# Designing an antibody Fv against a PqqD family protein

Target, a PqqD family protein from Candidatus Competibacteraceae (residues unprefixed): MIHKNSILIASNDQVSADLAPETSENMVVLSLADGIYYELKDVAARVWSLVQQPRPFQTVLDKILEEYDVDPARCENDLLALAEDLNRRGLLEITPNPASQASDFCKSQ

Starting Fv (heavy chain H:, light chain L:, each numbered sequentially): VH: EVQLLESGGGLVQPGGSLRLSCAASGFTFSIVVMSWVRQAPGKGLEWVSAIFGSGSTAYYADSVKGRFTISRDNSKNTLYLQMNSLRAEDTAVYYCAKTLGGKGYWGQGTLVTVSS VL: DIQMTQSPSSLSASVGDRVTITCRASQSVSSLLNWYQQKPGKAPKLLIYAASKLESGVPSRFSGSGSGTDFTLTISSLQPEDFATYYCQQANVLPPWTFGQGTKVEIK

Computed backbone of the complex, before any changes:
């Protein structure tokens, strides 16, 4: 399950390239695991570029809403669907808030 | 099942033109990178051109730049190669290929003969 | 362009032999290397992708290895249907996608 603090990061098991460097609206991603070639366009391409570094889901969403004139609720749902699809394909890793409880060990200290 | 069927090959004079077509089925054509690859009689494989899903980005081998134009019609699931200023060295079987970055799937090919 | 050089250009072998074909890239292609089999009058057939991954339906006697610039296709026990020409292909994310010149495997 993806929530606002989940960390999104592109898998190491892929390589990608920007087809439209001037606009960054066209990305291609090759899965090294299955040999399948994926094309990402427009907002999806921008999302892909943002997750080349580890980022919370909410940070990615906020950046997209800042840069594109889109309905916030629809954008969130589309981003969730995209992240789940990329994760299912082995292209995106998602860490659902794994460290918050660990960092809160022994609150008594 | 993935199916690719080339057509439009034939005999043409040097300096002439020919347009190849490739009918695609069995996959979502509009999101797939498509290529043309050729093989001269008795020779190896040579990548010719590729076009990405939207049709806005195309690549060409140096040997065909300025003479060949790749295009696609996503509404018809069809890939095209317009070949102009044909030369004898363009004589080959031309294959339509689905995605050569990564796995490659190929049609049966169509023969182009450039001869006086 | 990345040049792909296969060795040998041809070889003769008997059924049951172990056959090794090599492919060298002029610059690193990581693991992005395919192997194809082609019989006369037929389109190439994918055998190996990502240097070492076996395509569905391909017999397990075919294997691939290597990364960077040096790659090997091995047929562990040659069968009558394996007499064909074999091509390596660099499969980087962006074109051009270049092929080796081919290795013809013939019956002895």

All structures and binding outcomes here are predictions, with no measurements behind them.

## Step 1

H:S54 grazes E39 and K41, L:S31 has no steady contact, and L:L32 rests on L30 and L32. What is expected of H:S54->H + L:S31->I + L:L32->V?

Result: Binding is likely comparable, so the starting design remains the parent. Histidine packs against E39 and K41 and gains a backbone hydrogen bond to E39. Isoleucine reaches L32 while valine loses it, so gains and losses may cancel.

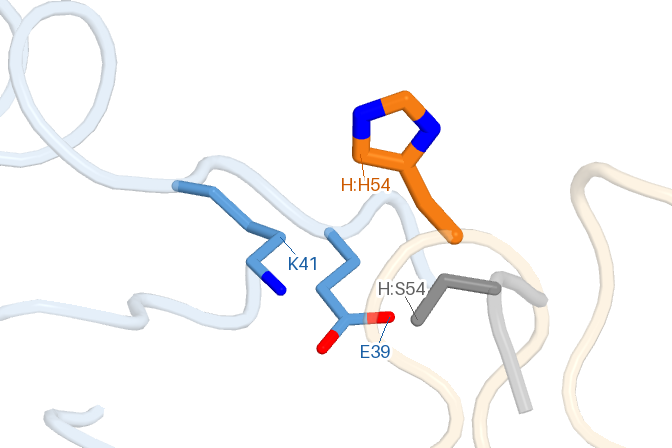
H:S54->H beside E39 and K41, with the old side chain gray, the new orange and the target blue. Only one of the repeated predictions is pictured each time, with dashes for its possible hydrogen bonds; some don't hold up in repeat predictions, and the text doesn't count them.

## Step 2

H:Y59 brushes L19, and L:S30 makes no lasting contact. How does H:Y59->N + L:S30->K look?

Result: Promising: predicted binding improves, and this becomes the parent. Neither new residue touches the target steadily, leaving the gain unexplained.

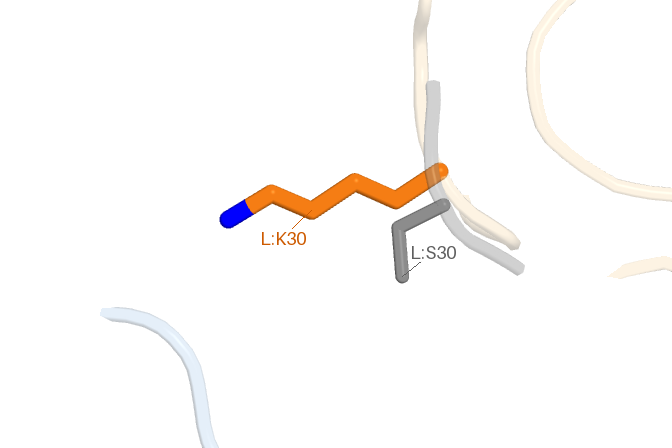
L:S30->K, with no target residue close enough to draw.

## Step 3

H:S54 lightly touches N26, E39 and K41, while framework residue L:Y49 lies against D34 and G35. Does H:S54->A + L:Y49->S tend to improve or spoil binding?

Result: It tends to spoil predicted binding, and the parent stays. No reliable pose emerges. Losing either the serine hydroxyl or the tyrosine's broad ring could be responsible.

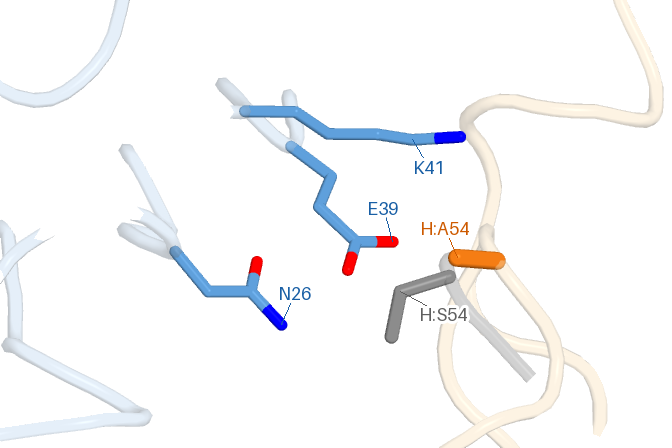
H:S54->A laid onto the parent's pose, near N26, E39 and K41.

## Step 4

H:F52 covers L19, V28, Y37 and E39; H:G101 skims L30, G35 and Y37. L:V93 contacts V15–A17, V28 and Y37, with a backbone hydrogen bond to Y37. Would binding suffer with H:F52->R + H:G101->V + L:V93->W?

Result: Yes, predicted binding suffers, and the mutations are dropped. The complex cannot be placed confidently. Charge and extra bulk may suit this largely hydrophobic surface poorly.

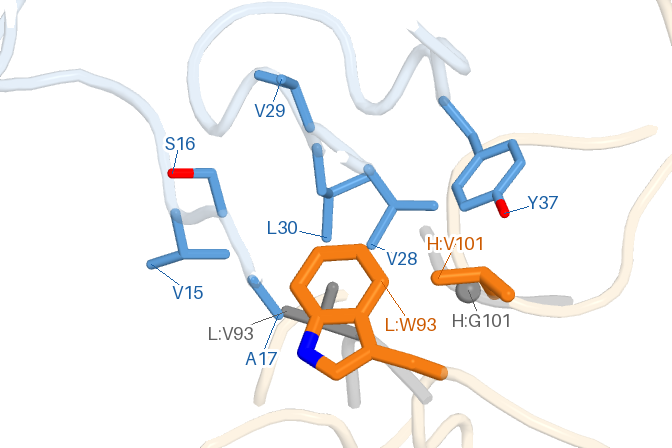
L:V93->W and H:G101->V near V15–A17, V28–L30 and Y37.

## Step 5

H:L100 and L:N92 lack steady contacts, and L:A91 just reaches L30. How does H:L100->D + L:A91->Q + L:N92->G compare with the parent?

Result: It is predicted to bind more tightly and becomes the parent. The pose shifts: L:Q91 and L:G92 form backbone hydrogen bonds to Y37, and H:D100 grazes G35 and I36. H:S54 now hydrogen-bonds to E39 and H:S56 to K41, while L:L94 packs on L19. These gains apparently outweigh losing the backbone bonds from H:K103 to G35 and L:V93 to Y37, and L:Y49's contact with D34. No single mutation can be credited.

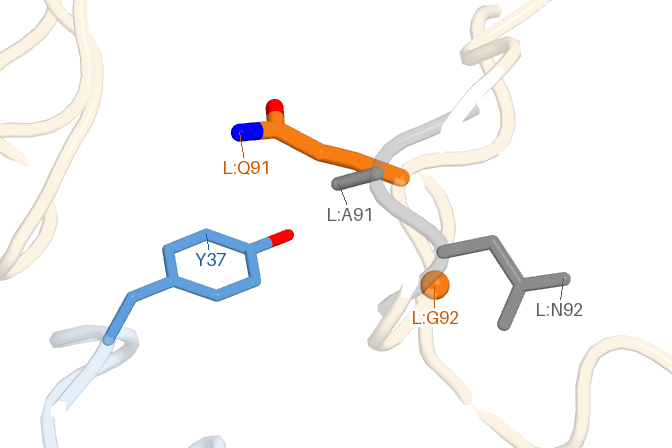
L:N92->G and L:A91->Q beside Y37.

## Step 6

H:S54 hydrogen-bonds to E39 and K41, and L:W97 leans on Y37. What is the outlook for H:S54->H + L:W97->F?

Result: Binding is likely greatly impaired, and the parent stands. The pose is uncertain. Histidine may fail to replace hydrogen bonds that serine lacked in step 1, though the smaller ring at L:97 could contribute.

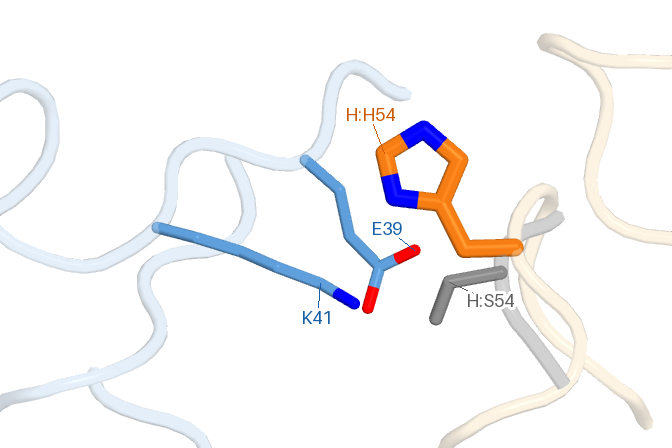
H:S54->H near E39 and K41.

## Step 7

H:I31 grazes Y37, against which L:W97 packs. How does H:I31->P + L:W97->F look?

Result: Unremarkable, with predicted binding about unchanged and the parent retained. Both new residues only brush Y37, and H:S56 loses its bond to K41. Phenylalanine's tolerance here points toward histidine as the problem in step 6.

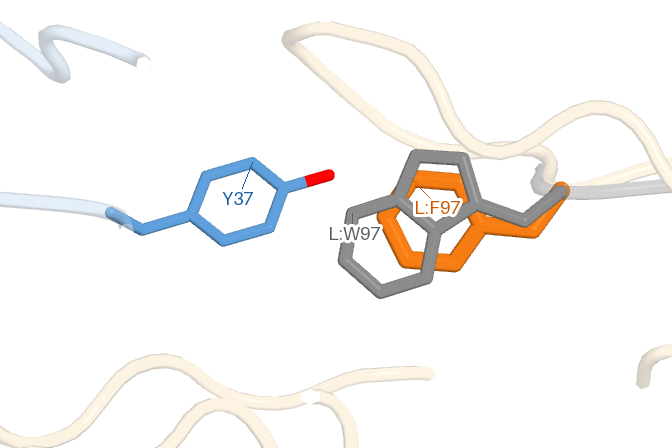
L:W97->F beside Y37.

## Step 8

In CDR-H2, H:G53 makes a backbone hydrogen bond to E39; in CDR-L3, L:L94 contacts A17 and L19. Does H:G53->F + L:L94->P help or harm binding?

Result: It is predicted to harm it severely and is discarded. No dependable pose is found. Phenylalanine may crowd the close approach to E39, or proline may distort CDR-L3.

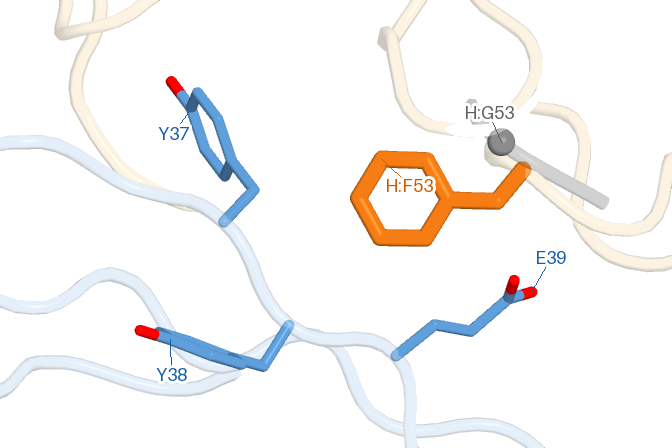
H:G53->F near Y37, Y38 and E39.

## Step 9

H:S56 hydrogen-bonds to K41, and L:V93 nestles against V15–A17, V28 and L30. Would binding suffer with H:S56->G + L:V93->S?

Result: Yes, heavily in the prediction, so the parent stays. The binder's placement is unresolved. Step 7 tolerates losing the K41 bond, so putting polar serine on valine's hydrophobic patch seems the likelier cause.

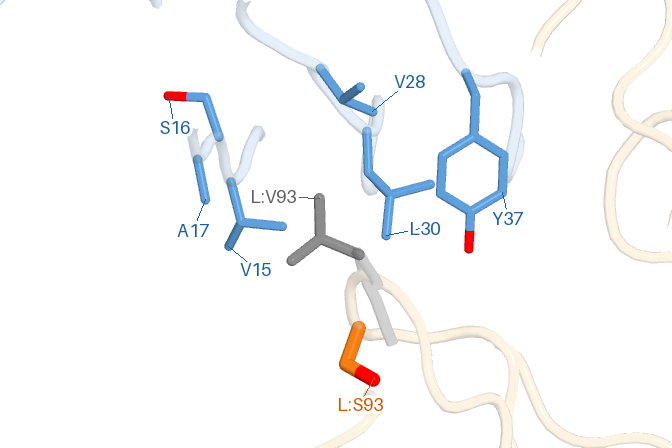
L:V93->S near V15–A17, V28, L30 and Y37.

## Step 10

H:G101 skims D34–I36, L:L32 meets L30 and L32, and L:G92 has a backbone bond to Y37. How does H:G101->N + L:L32->F + L:G92->L compare with the parent?

Result: It is predicted to bind more weakly and is set aside. The same contacts persist, so they do not explain the decline. All three residues grow, perhaps causing strain.

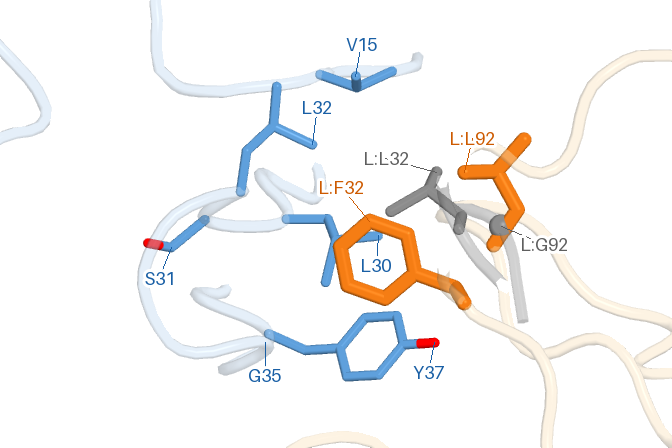
L:L32->F and L:G92->L near V15, L30–L32, G35 and Y37.

## Step 11

H:G101 lightly touches D34–I36, and L:Q91 makes a backbone bond to Y37. What is expected of H:G101->P + L:Q91->E?

Result: Binding is likely far weaker, and the parent is kept. There is no trustworthy pose. Proline restricts the CDR-H3 backbone, and glutamate brings negative charge toward the D34 loop; either might be costly.

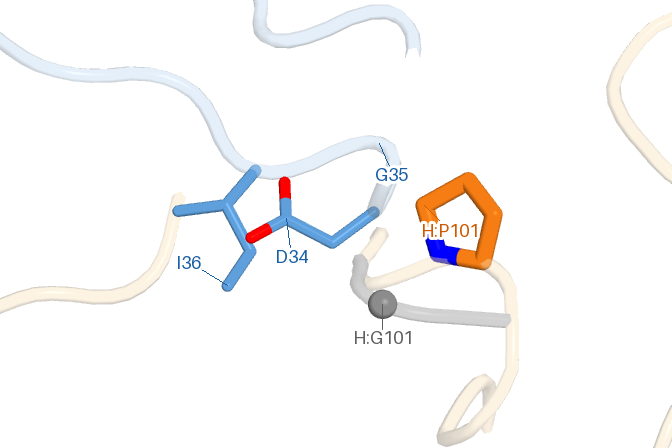
H:G101->P laid onto the parent's pose, near D34, G35 and I36.

## Step 12

H:N59 has no steady contact, and L:L32 sits against L30 and L32. How does H:N59->Y + L:L32->V look?

Result: Promising: modelled binding improves, making this the parent. The restored tyrosine brushes L19. Valine keeps both leucine contacts and adds G35, while L:K30 now reaches L32. The shorter side chain may let CDR-L1 settle closer in this pose, unlike in step 1, although its effect is not isolated.

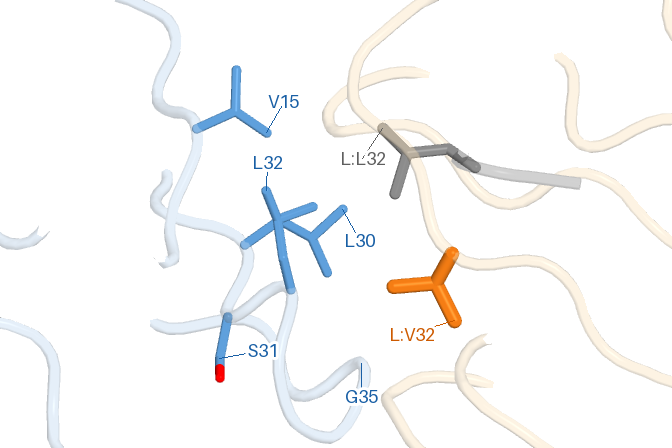
L:L32->V near V15, L30–L32 and G35.

## Step 13

H:F52 lies across V28, Y37 and E39, and L:G92 bonds to Y37 through the backbone. Does H:F52->A + L:G92->L tend to improve or spoil binding?

Result: It spoils predicted binding badly and is not kept. No convincing pose appears. L:G92->L leaves the pose intact in step 10, suggesting that the missing aromatic ring matters more.

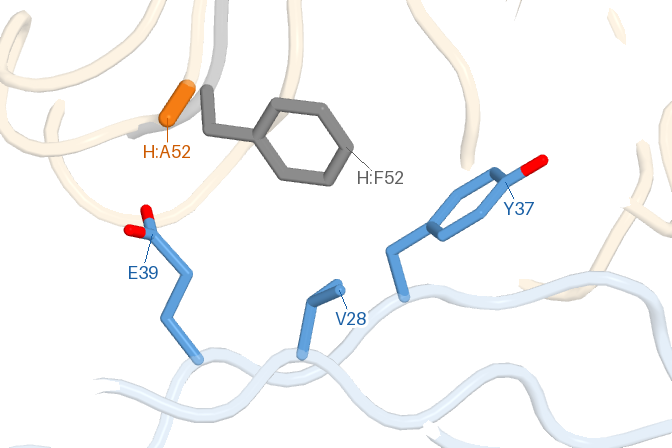
H:F52->A laid onto the parent's pose, near V28, Y37 and E39.

## Step 14

H:I31 makes no lasting contact, and L:S31 grazes L32. Would binding suffer with H:I31->P + L:S31->I?

Result: Yes, it is expected to suffer, and the parent remains. Proline brushes Y37, isoleucine packs on L32, and L:Q91 regains a backbone bond to Y37. However, L:K30 loses V15 and L32, and L:V32 loses G35. Both mutations appear in earlier neutral variants, so the cost may come from unsettling this parent's closer CDR-L1 fit.

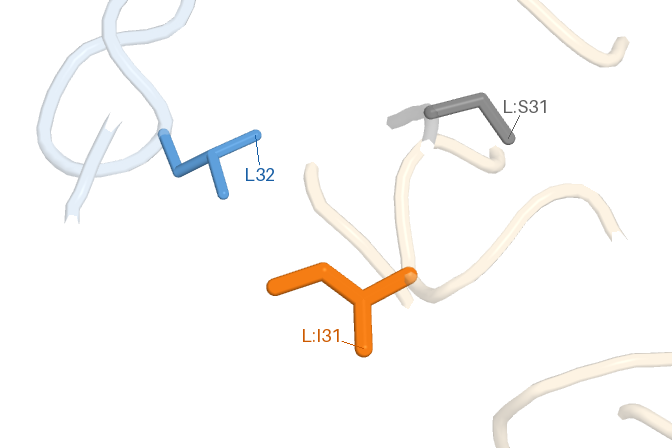
L:S31->I beside L32, with the old binder laid onto the new pose.

## Step 15

H:S54 hydrogen-bonds to E39 and K41, while H:K103 has no steady contact. How does H:S54->H + H:K103->L compare with the parent?

Result: It is predicted to bind far more weakly and is dropped. Leucine makes no steady contact either, though H:F52 and H:Y59 now pack on L19. Histidine keeps the backbone bond to E39 but trades the side-chain hydrogen bonds for packing, probably a poor exchange beside charged residues.

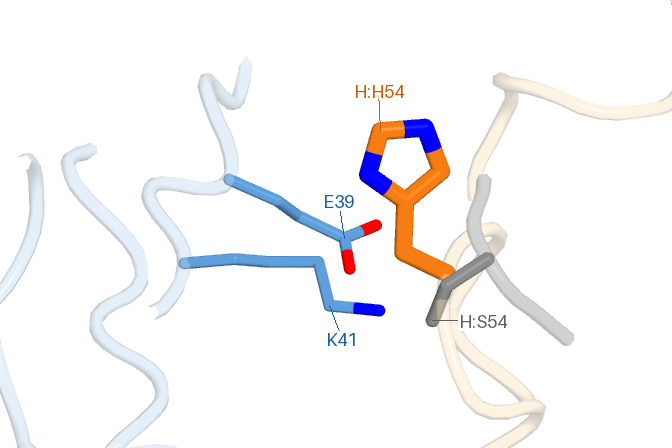
H:S54->H beside E39 and K41.

## What this target wants

The best design comes from step 12 and carries H:L100->D + L:S30->K + L:L32->V + L:A91->Q + L:N92->G. Its predicted binding is far better than the starting design's, with moderate confidence in the interface.

Final sequence: VH: EVQLLESGGGLVQPGGSLRLSCAASGFTFSIVVMSWVRQAPGKGLEWVSAIFGSGSTAYYADSVKGRFTISRDNSKNTLYLQMNSLRAEDTAVYYCAKTDGGKGYWGQGTLVTVSS VL: DIQMTQSPSSLSASVGDRVTITCRASQSVKSVLNWYQQKPGKAPKLLIYAASKLESGVPSRFSGSGSGTDFTLTISSLQPEDFATYYCQQQGVLPPWTFGQGTKVEIK

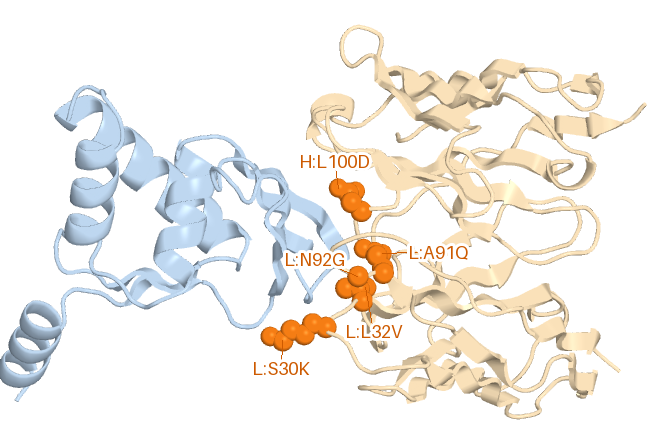
The final complex, target pale blue and binder pale orange, with side chains that differ from the start as orange spheres.

The predictions favor surrounding Y37 with H:V33, an aromatic H:F52, L:Q91 and an aromatic residue at L:97, while L:G92 supplies a backbone hydrogen bond. Compact hydrophobic residues suit the neighboring surface: L:V93 on V15–A17, V28 and L30, and L:V32 on L30, L32 and G35.

The polar edges favor H:G53 and H:S54 at E39 and K41, H:G101 and L:Q91 bonding to the G35 backbone, and L:Y49 against D34.

Because every mutation is tested in combination, the cautions are inferences. The predictions argue against enlarging H:G53, H:G101 or L:G92, removing the H:F52 ring, making L:V93 polar or bulky, and replacing H:S54 once its hydrogen bonds have formed.